Point Mutations in a Nanobody Directed at PqqD from Streptomyces

The target was coenzyme PQQ synthesis protein D (PqqD) from Streptomyces, and the binder was a nanobody; each chain is numbered sequentially from its first residue.

Target sequence: MLVEPETVALVREDGTLQLESARTGSTYLCGPMGTAIWIALQQHAGHVEPAVEVLAVRWNRNPRWLRADFDTFIGELQDADLVSVVE

Starting nanobody, the first template: QVQLQESGGGLVQPGGSLRLSCAASGSISSFSTLGWYRQAPGKQREQVATIISNGSTVYADSVKGRFTISRDNAKNTVYLQMNSLKPEDTAVYYCNAVRGLFAENPDTSWGQGTQVTVSS

Predicted complex (target, then binder):
């Protein structure tokens, strides 16, 4: 996963993130878990597998189901022009 | 929110097959996650099968190879094909649709459930 160059993350009053494309004006308001997933992805340079592994342990979740949740989130961000996916 | 209604449940012998349908009151093409859950008496609801917007599917180990989730966006319907049914599959089956899974205000819909009973 690659963050689009003009995507910015803004911290909201409740500590969650607003993701916004300066290029298109598109926005995505993250909830608490979406905020955590975004941060984990940034901490791992956009590599999905290590981010899933860390959060699966932290959240005591099955990594296969959590990976599907990550892919869902990334798809929503991609549809909003906030990220791109490379093979 | 969309309204979801399951159908196709019933009584079936072990080894039999059923196809569950989940009819949506509106378009399902924009939902990022569509899935089936089940709850047996005295047990917690468990995730059975999920199909996400990129077409990927995930199944519980207990049903893998026997159940198949699919979607027909033109009919706004989600299906669960259940083959080689076992008594352990006896449960109420629920359809689920989610948009904005990790957004501030997720749009989540549940059906009312359809009973599947596998008994000899």
């Amino acid at each position: 996963m690659l963050v689009e160059p003009e995507t910015v993350a803004l911290v909201r009053e409740d500590g969650t993130l607003q993701l916004e494309s300066a290029r298109t004006g598109s926005t995505y308001l993250c909830g608490p878990m979406g905020t955590a997933i975004w941060i984990a992805l940034q901490q791992h340079a956009g590599h999905v597998e290590p981010a899933v592994e860390v959060l699966a342990v932290r959240w005591n979740r099955n990594p296969r189901w959590l990976r599907a949740d990550f892919d869902t989130f990334i798809g929503e961000l991609q549809d909003a022009d906030l990220v791109s996916v490379v093979e | 929110q969309v309204q979801l209604q399951e159908s196709g449940g019933g009584l079936v012998q072990p080894g039999g097959s059923l196809r569950l349908s989940c009819a949506a009151s509106g378009s399902i093409s924009s939902f990022s996650t569509l899935g089936w859950y089940r709850q047996a008496p005295g047990k917690q609801r468990e995730q059975v099968a999920t199909i996400i917007s990129n077409g990927s599917t995930v199944y519980a180990d207990s049903v893998k190879g026997r159940f198949t989730i699919s979607r027909d966006n033109a009919k706004n319907t989600v299906y669960l094909q259940m083959n080689s049914l076992k008594p352990e599959d006896t449960a109420v089956y629920y359809c689920n649709a989610v948009r904005g899974l990790f957004a501030e205000n997720p749009d989540t819909s549940w059906g009312q459930g359809t009973q599947v009973t596998v008994s000899s």

The structures described here were computed, and the binding outcomes were in turn scored from those predicted interfaces, so nothing was measured.

The first mutant combined S32Q in CDR1 with I52Y in CDR2. In the template, S32 hydrogen-bonded to and packed against target E76, while I52 packed against target D71. Predicted affinity fell sharply, and the template was kept, as it was whenever a mutant failed to surpass it. Neither new side chain could be placed with confidence at the interface. Both were larger than the residues they replaced, which may have been hard to accommodate, but the pair does not show which mutation did the harm.

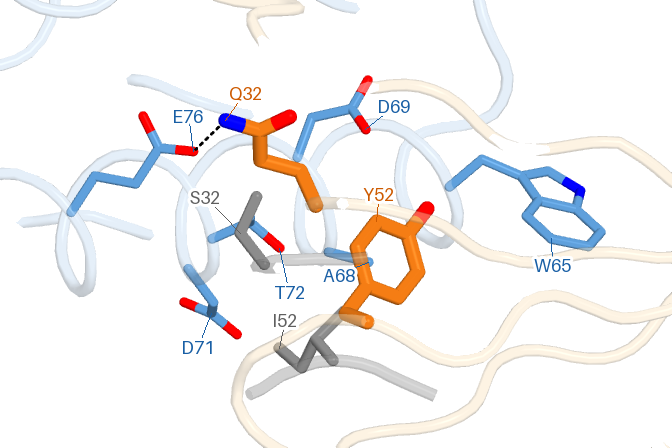
Close-up of S32Q and I52Y, with the old side chains in gray, the new ones in orange and target residues, including D71 and E76, in blue. The close-ups each come from a single predicted structure, whose polar contacts are dashed; the discussion ignores those that don't recur across predictions.

The next mutant joined Y59K, at the end of CDR2, to F102I in CDR3. Y59 made a backbone hydrogen bond to target R64. F102 packed against M33, G34, I37, D69 and F73 of the target and shared a backbone-to-backbone hydrogen bond with G31. The double mutant was predicted to be strongly deleterious, and no reliable placement emerged for either residue. Isoleucine lacks the aromatic ring of phenylalanine, and lysine put a positive charge near R64; either change could have contributed.

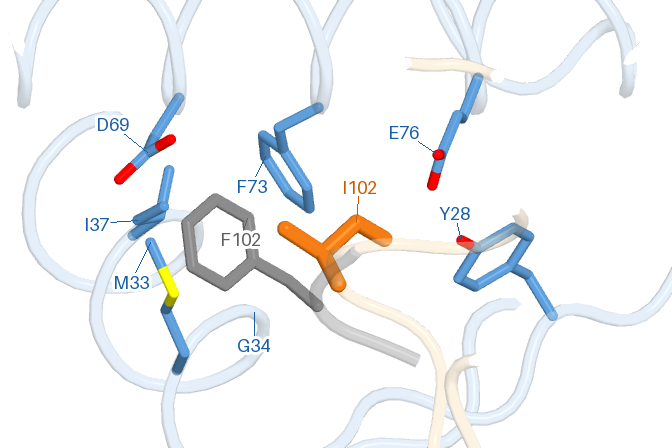
Close-up of F102I, with target residues including M33, I37, D69 and F73.

Y59F then tested the same CDR2 position alone, removing only the tyrosine hydroxyl. The template residue's listed contact was its backbone hydrogen bond to target R64. The mutation was predicted to be neutral. F59 kept that bond, which suggests that the hydroxyl contributed little here.

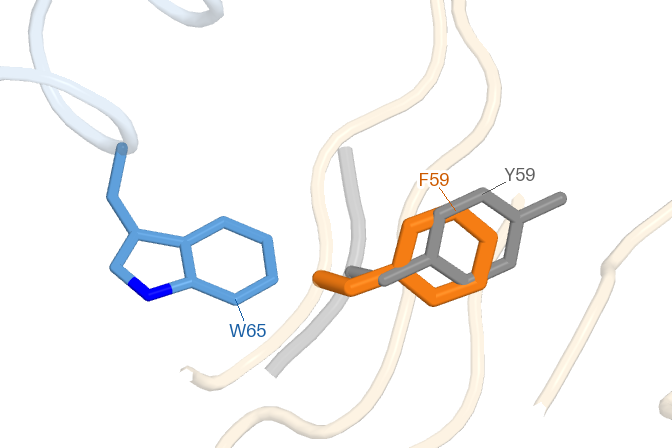
Close-up of Y59F beside target W65.

In CDR3, G100P was paired with A103G. G100 made a backbone hydrogen bond to target E76; A103 made one to target Y28 and also packed against it. By the score, the mutant was inferior to the template. P100 packed against E76 but lost the backbone bond, while G103 kept its backbone bond to Y28 without the packing. F102 gained packing on T72 and a backbone bond to E76, and T33 exchanged its hydrogen bond to T72 for packing. Proline's rigidity may have suited the loop poorly, though the effects of the two mutations cannot be separated.

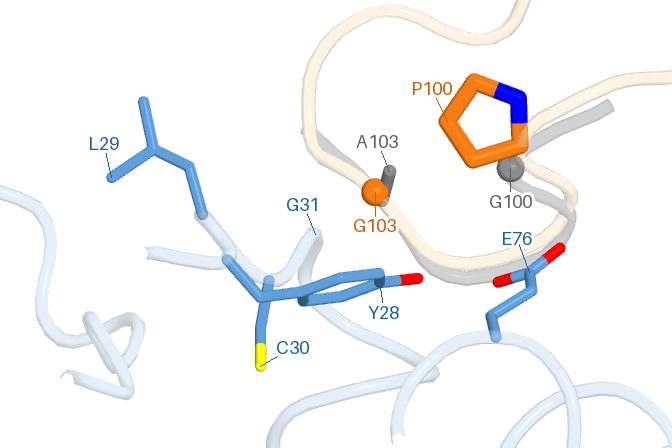
Close-up of G100P and A103G, with target residues including Y28, G31 and E76.

A103S altered one of those positions on its own, replacing a small residue that bonded through its backbone to target Y28 and packed there. Predicted affinity was essentially unchanged. S103 preserved both contacts, although neighboring L101 lost its packing on T72 and its backbone bond to E76. Serine is only slightly larger than alanine, which probably explains why it was tolerated.

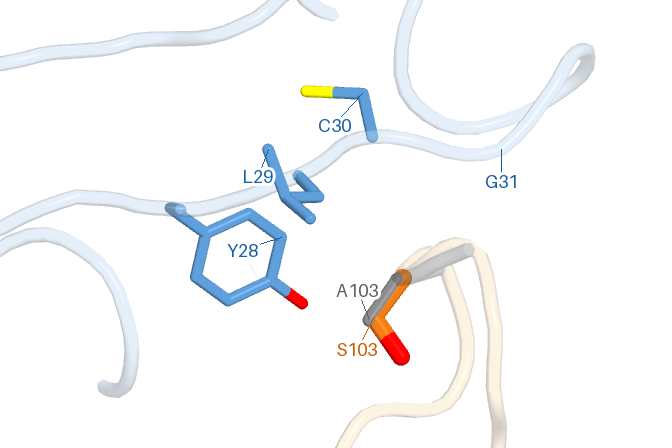
Close-up of A103S near target residues Y28, L29, C30 and G31.

F102W and A103G were next introduced together. F102 occupied the pocket formed by target residues M33, G34, I37, D69 and F73, and A103 contacted Y28. Predicted affinity decreased greatly. W102 nevertheless retained all the contacts of F102 and added side-chain hydrogen bonds to T72 and to the backbone of D69. G103 was left with only marginal proximity to the target, T33 lost its hydrogen bond to T72, and L101 lost its packing there, while I52 gained packing on T72. These contacts do not fully explain so large a drop, and neither mutation can be singled out.

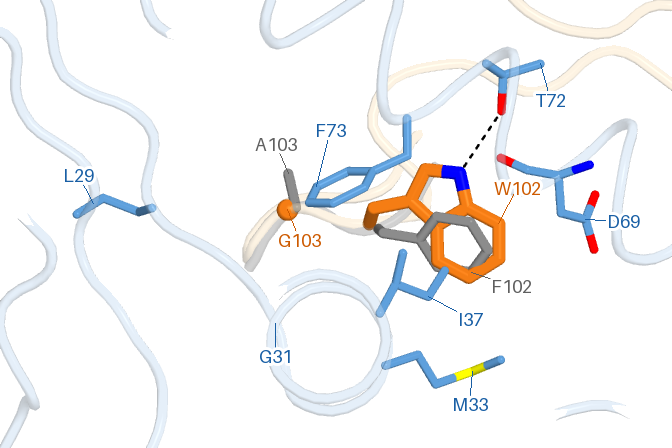
Close-up of F102W and A103G, with target residues including G31, M33, D69 and T72.

G100Y placed a large aromatic side chain where glycine had made only a backbone hydrogen bond to target E76. The mutant was inferior by the score. Y100 kept the backbone bond, packed against M33, D69, T72 and F73, and hydrogen-bonded to D69. The modelled binding position moved, however: F102 lost its backbone bond to G31 and its packing on M33, while L101 turned from T72 toward Y28, E76 and L77. The bulk of tyrosine may have been accommodated at the expense of F102.

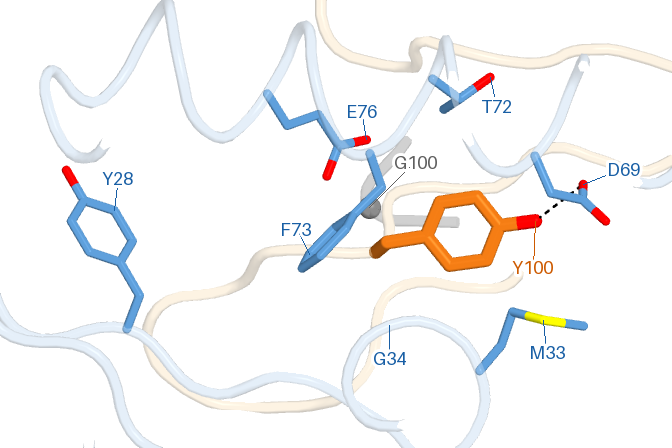
Close-up of G100Y, with target residues including M33, D69, T72 and E76.

G100S made a much smaller change at the same position, where the template's glycine bonded through its backbone to target E76. It was predicted to be deleterious. S100 merely approached Y28 and E76, without the former bond. T33 also lost its hydrogen bond to T72, although F102 gained packing on that residue. The lost hydrogen bonds are a plausible cause.

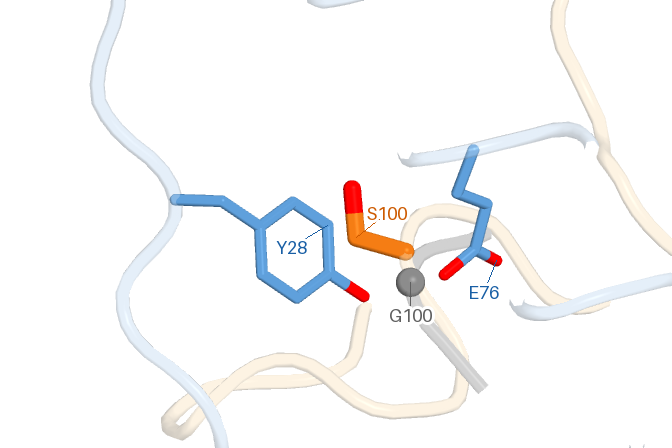
Close-up of G100S near target residues Y28 and E76.

A103L enlarged the residue that packed against target Y28 and hydrogen-bonded to it through its backbone. Predicted affinity fell. L103 still packed against Y28, but the backbone bond was gone, as was T33's hydrogen bond to T72; F102 gained packing on T72. Leucine's extra size probably disturbed this part of the loop.

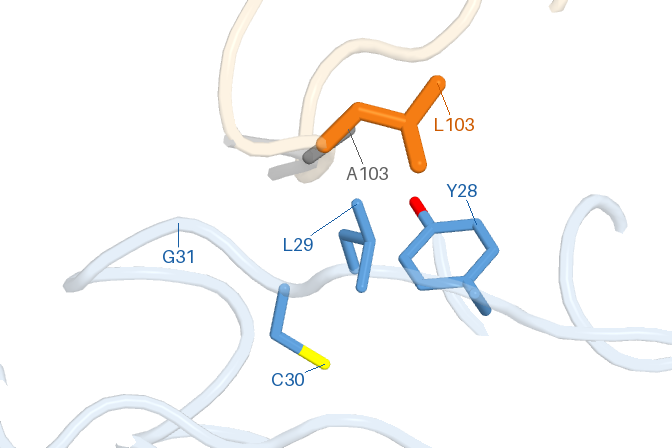
Close-up of A103L near target residues Y28, L29, C30 and G31.

A103W took the same position further in size, again replacing the alanine that contacted target Y28. The predicted loss was large, and the model gave no dependable placement for W103. Tryptophan was probably too bulky for the space occupied by alanine.

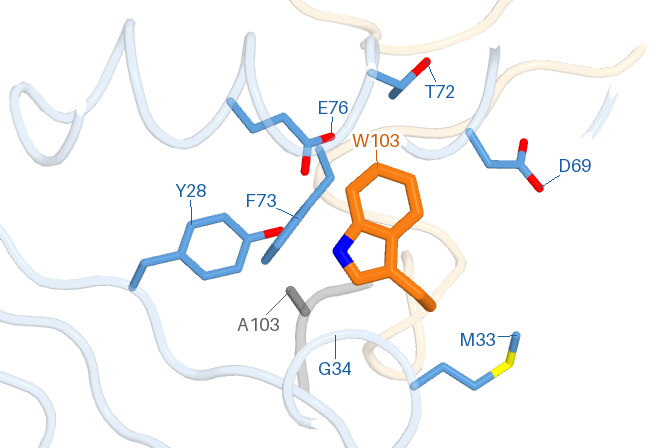
Close-up of A103W laid onto the template's pose, with target residues including Y28, M33, T72 and E76.

I52Q replaced a hydrophobic CDR2 side chain that packed against target D71 with a polar one. By the score, this mutant was inferior. The side chain of Q52 hydrogen-bonded to the backbone of A68, and T50 gained packing on W65, but the packing on D71 was lost. L101 also lost its contacts with T72 and E76. The new polar contact apparently did not compensate for the loss of isoleucine's hydrophobic surface.

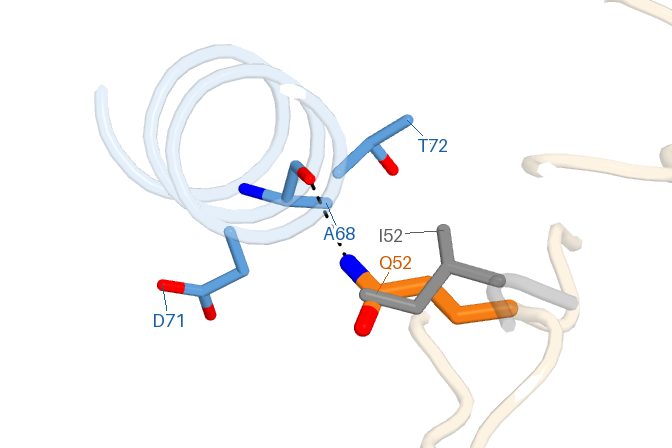
Close-up of I52Q near target residues A68, D71 and T72.

R99K and G100Y were then combined in CDR3. R99 lay near target E76 without a firm contact, and G100 made its backbone bond to the same residue. The double mutant was superior by the score and became the new template, carrying K99 and Y100. K99 remained only near E76, and Y100 kept the backbone bond. T33 and F102 now packed on T72, and T50 on W65, while T33's hydrogen bond to T72 and Y59's backbone bond to R64 disappeared. Since G100Y alone had been inferior, the predicted gain depended on R99K or on the pairing; R99K was not tested alone.

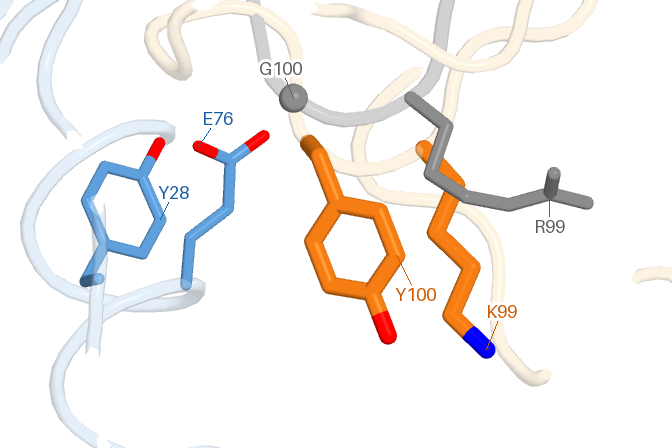
Close-up of R99K and G100Y near target residues Y28 and E76.

T33Y, in CDR1, replaced a threonine that packed against target T72. Predicted affinity decreased. Y33 made only slight contact with T72; T50 lost its packing on W65 and F102 its backbone bond to E76, although Y59 regained its bond to R64. The larger side chain may have fitted poorly at this site.

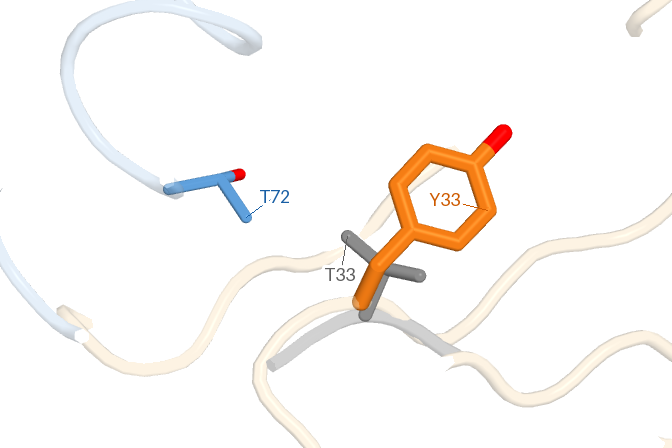
Close-up of T33Y beside target T72.

S53R changed a CDR2 serine that had no steady contact with the target. The mutation was predicted to be beneficial, and R53 joined K99 and Y100 in the template. It formed a salt bridge with target D79, and V58 gained packing on A68, while I52 lost its packing on D71. The pairing of opposite charges is the likeliest source of the gain.

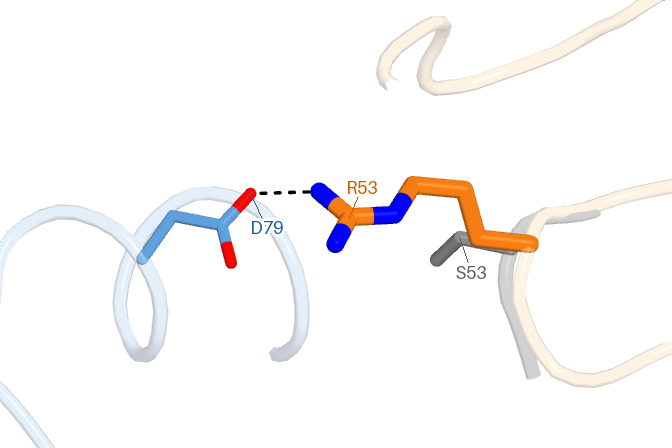
Close-up of S53R beside target D79.

T50E put a negative charge in CDR2 where threonine had packed against target W65. Predicted affinity hardly moved. E50 kept the packing on W65 but lay close to D69, which carries a like charge; the retained contact may have offset that repulsion.

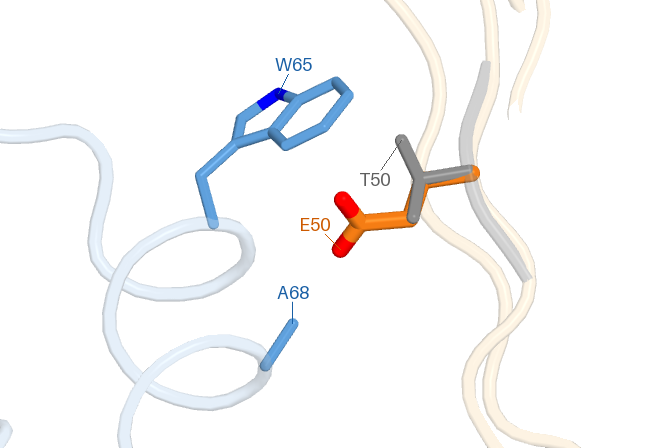
Close-up of T50E near target residues W65 and A68.

V58M was combined with K99R. In the template, V58 packed against target residues R64, W65 and A68, and K99 lay near E76. The combination was far inferior by the score. M58 lost the contact with A68, R99 had no steady contact, and the whole predicted pose was displaced. Q47 gained a hydrogen bond to R61, R53 a salt bridge with E76, and Y100 packing on M33, but S32 lost its packing on E76, I52 its packing on A68, and Y100 its backbone bond to E76. The longer, flexible methionine may have fitted less well than valine, yet K99R could equally have contributed.

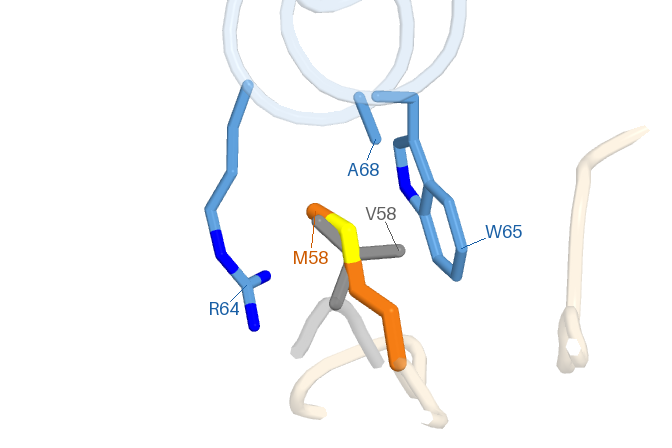
Close-up of V58M, with target residues R64, W65 and A68.

V58A and F102Y were introduced together. V58 packed against target residues R64, W65 and A68. F102 packed against M33, G34, I37, D69, T72 and F73, with backbone bonds to G31 and E76. Predicted affinity dropped steeply, and neither replacement could be placed confidently. Alanine offered less hydrophobic surface, and tyrosine brought a polar hydroxyl to a largely hydrophobic pocket; the two effects remain entangled.

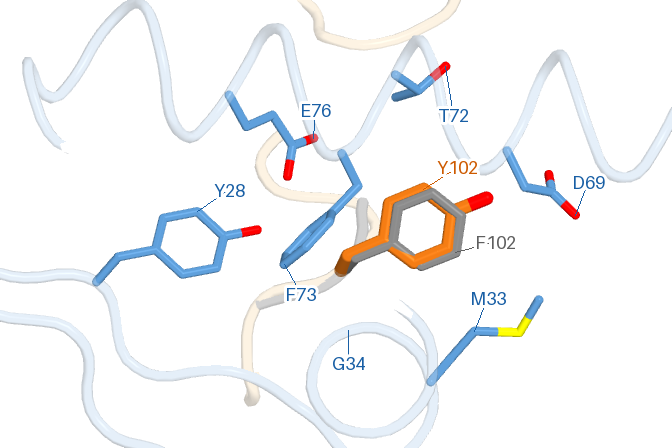
Close-up of F102Y, with target residues including M33, D69, T72 and F73.

Y100R replaced the CDR3 tyrosine whose listed contact was a backbone hydrogen bond to target E76. Predicted affinity rose, and R100 entered the template. The backbone bond remained, the arginine side chain packed against Y28, and I52 regained packing on D71. A positive charge beside an aromatic ring and near an acidic residue is a plausible reason.

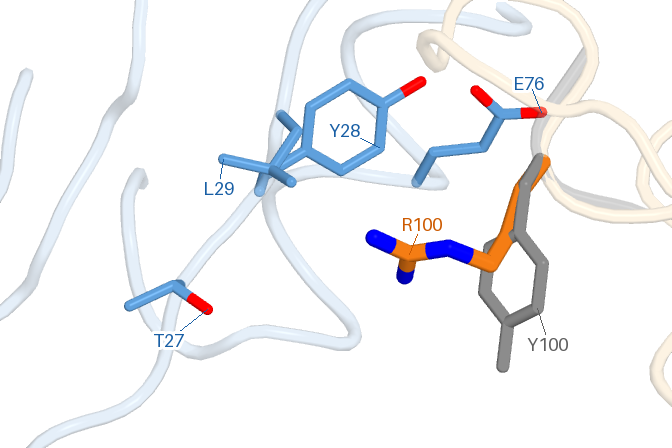
Close-up of Y100R, with target residues including Y28 and E76.

The best design overall therefore carried S53R, R99K and G100R, and its predicted affinity was far above that of the starting nanobody: QVQLQESGGGLVQPGGSLRLSCAASGSISSFSTLGWYRQAPGKQREQVATIIRNGSTVYADSVKGRFTISRDNAKNTVYLQMNSLKPEDTAVYYCNAVKRLFAENPDTSWGQGTQVTVSS

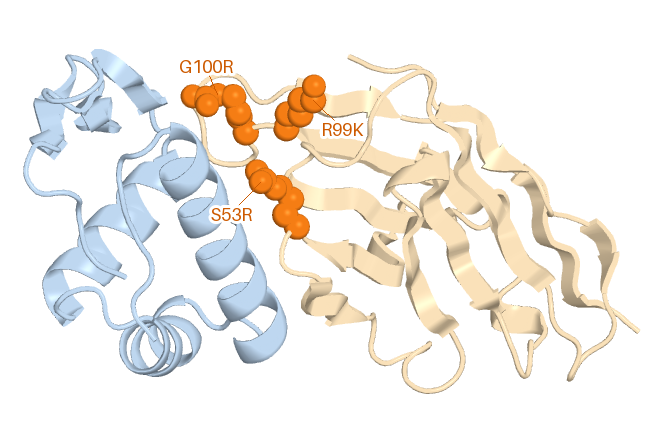
The whole final complex, with the target in pale blue, the nanobody in pale orange and the side chains that differ from the start as orange spheres.

Taken together, the predictions favor a binder that anchors its CDR3 in the target's hydrophobic pocket and sets positive charges against its acidic residues. At 102, phenylalanine filled the pocket around M33, I37 and F73; isoleucine, tryptophan and tyrosine all accompanied large losses, though always beside a second mutation. At 103, facing Y28, a small residue is favored: serine matched alanine, whereas leucine and tryptophan did progressively worse. Glycine there appeared only in inferior pairs. Position 100 depended on its surroundings: serine was inferior, tyrosine was favorable only together with K99, and arginine then improved on it.

In CDR2, arginine at 53 is favored for its salt bridge with D79, and a hydrophobic residue at 52 is preferable to glutamine. Valine at 58 suited the surface formed by R64, W65 and A68, although its replacements were never tested alone. Positions 50 and 59 tolerated the single changes tried, while threonine at 33 was preferred to tyrosine. E104 kept a salt bridge with target R12 and was never varied, so its importance is inferred from contacts alone. What the predictions advise against is bulk at 103, a polar side chain at 52, and any exchange of F102 made without strong reason.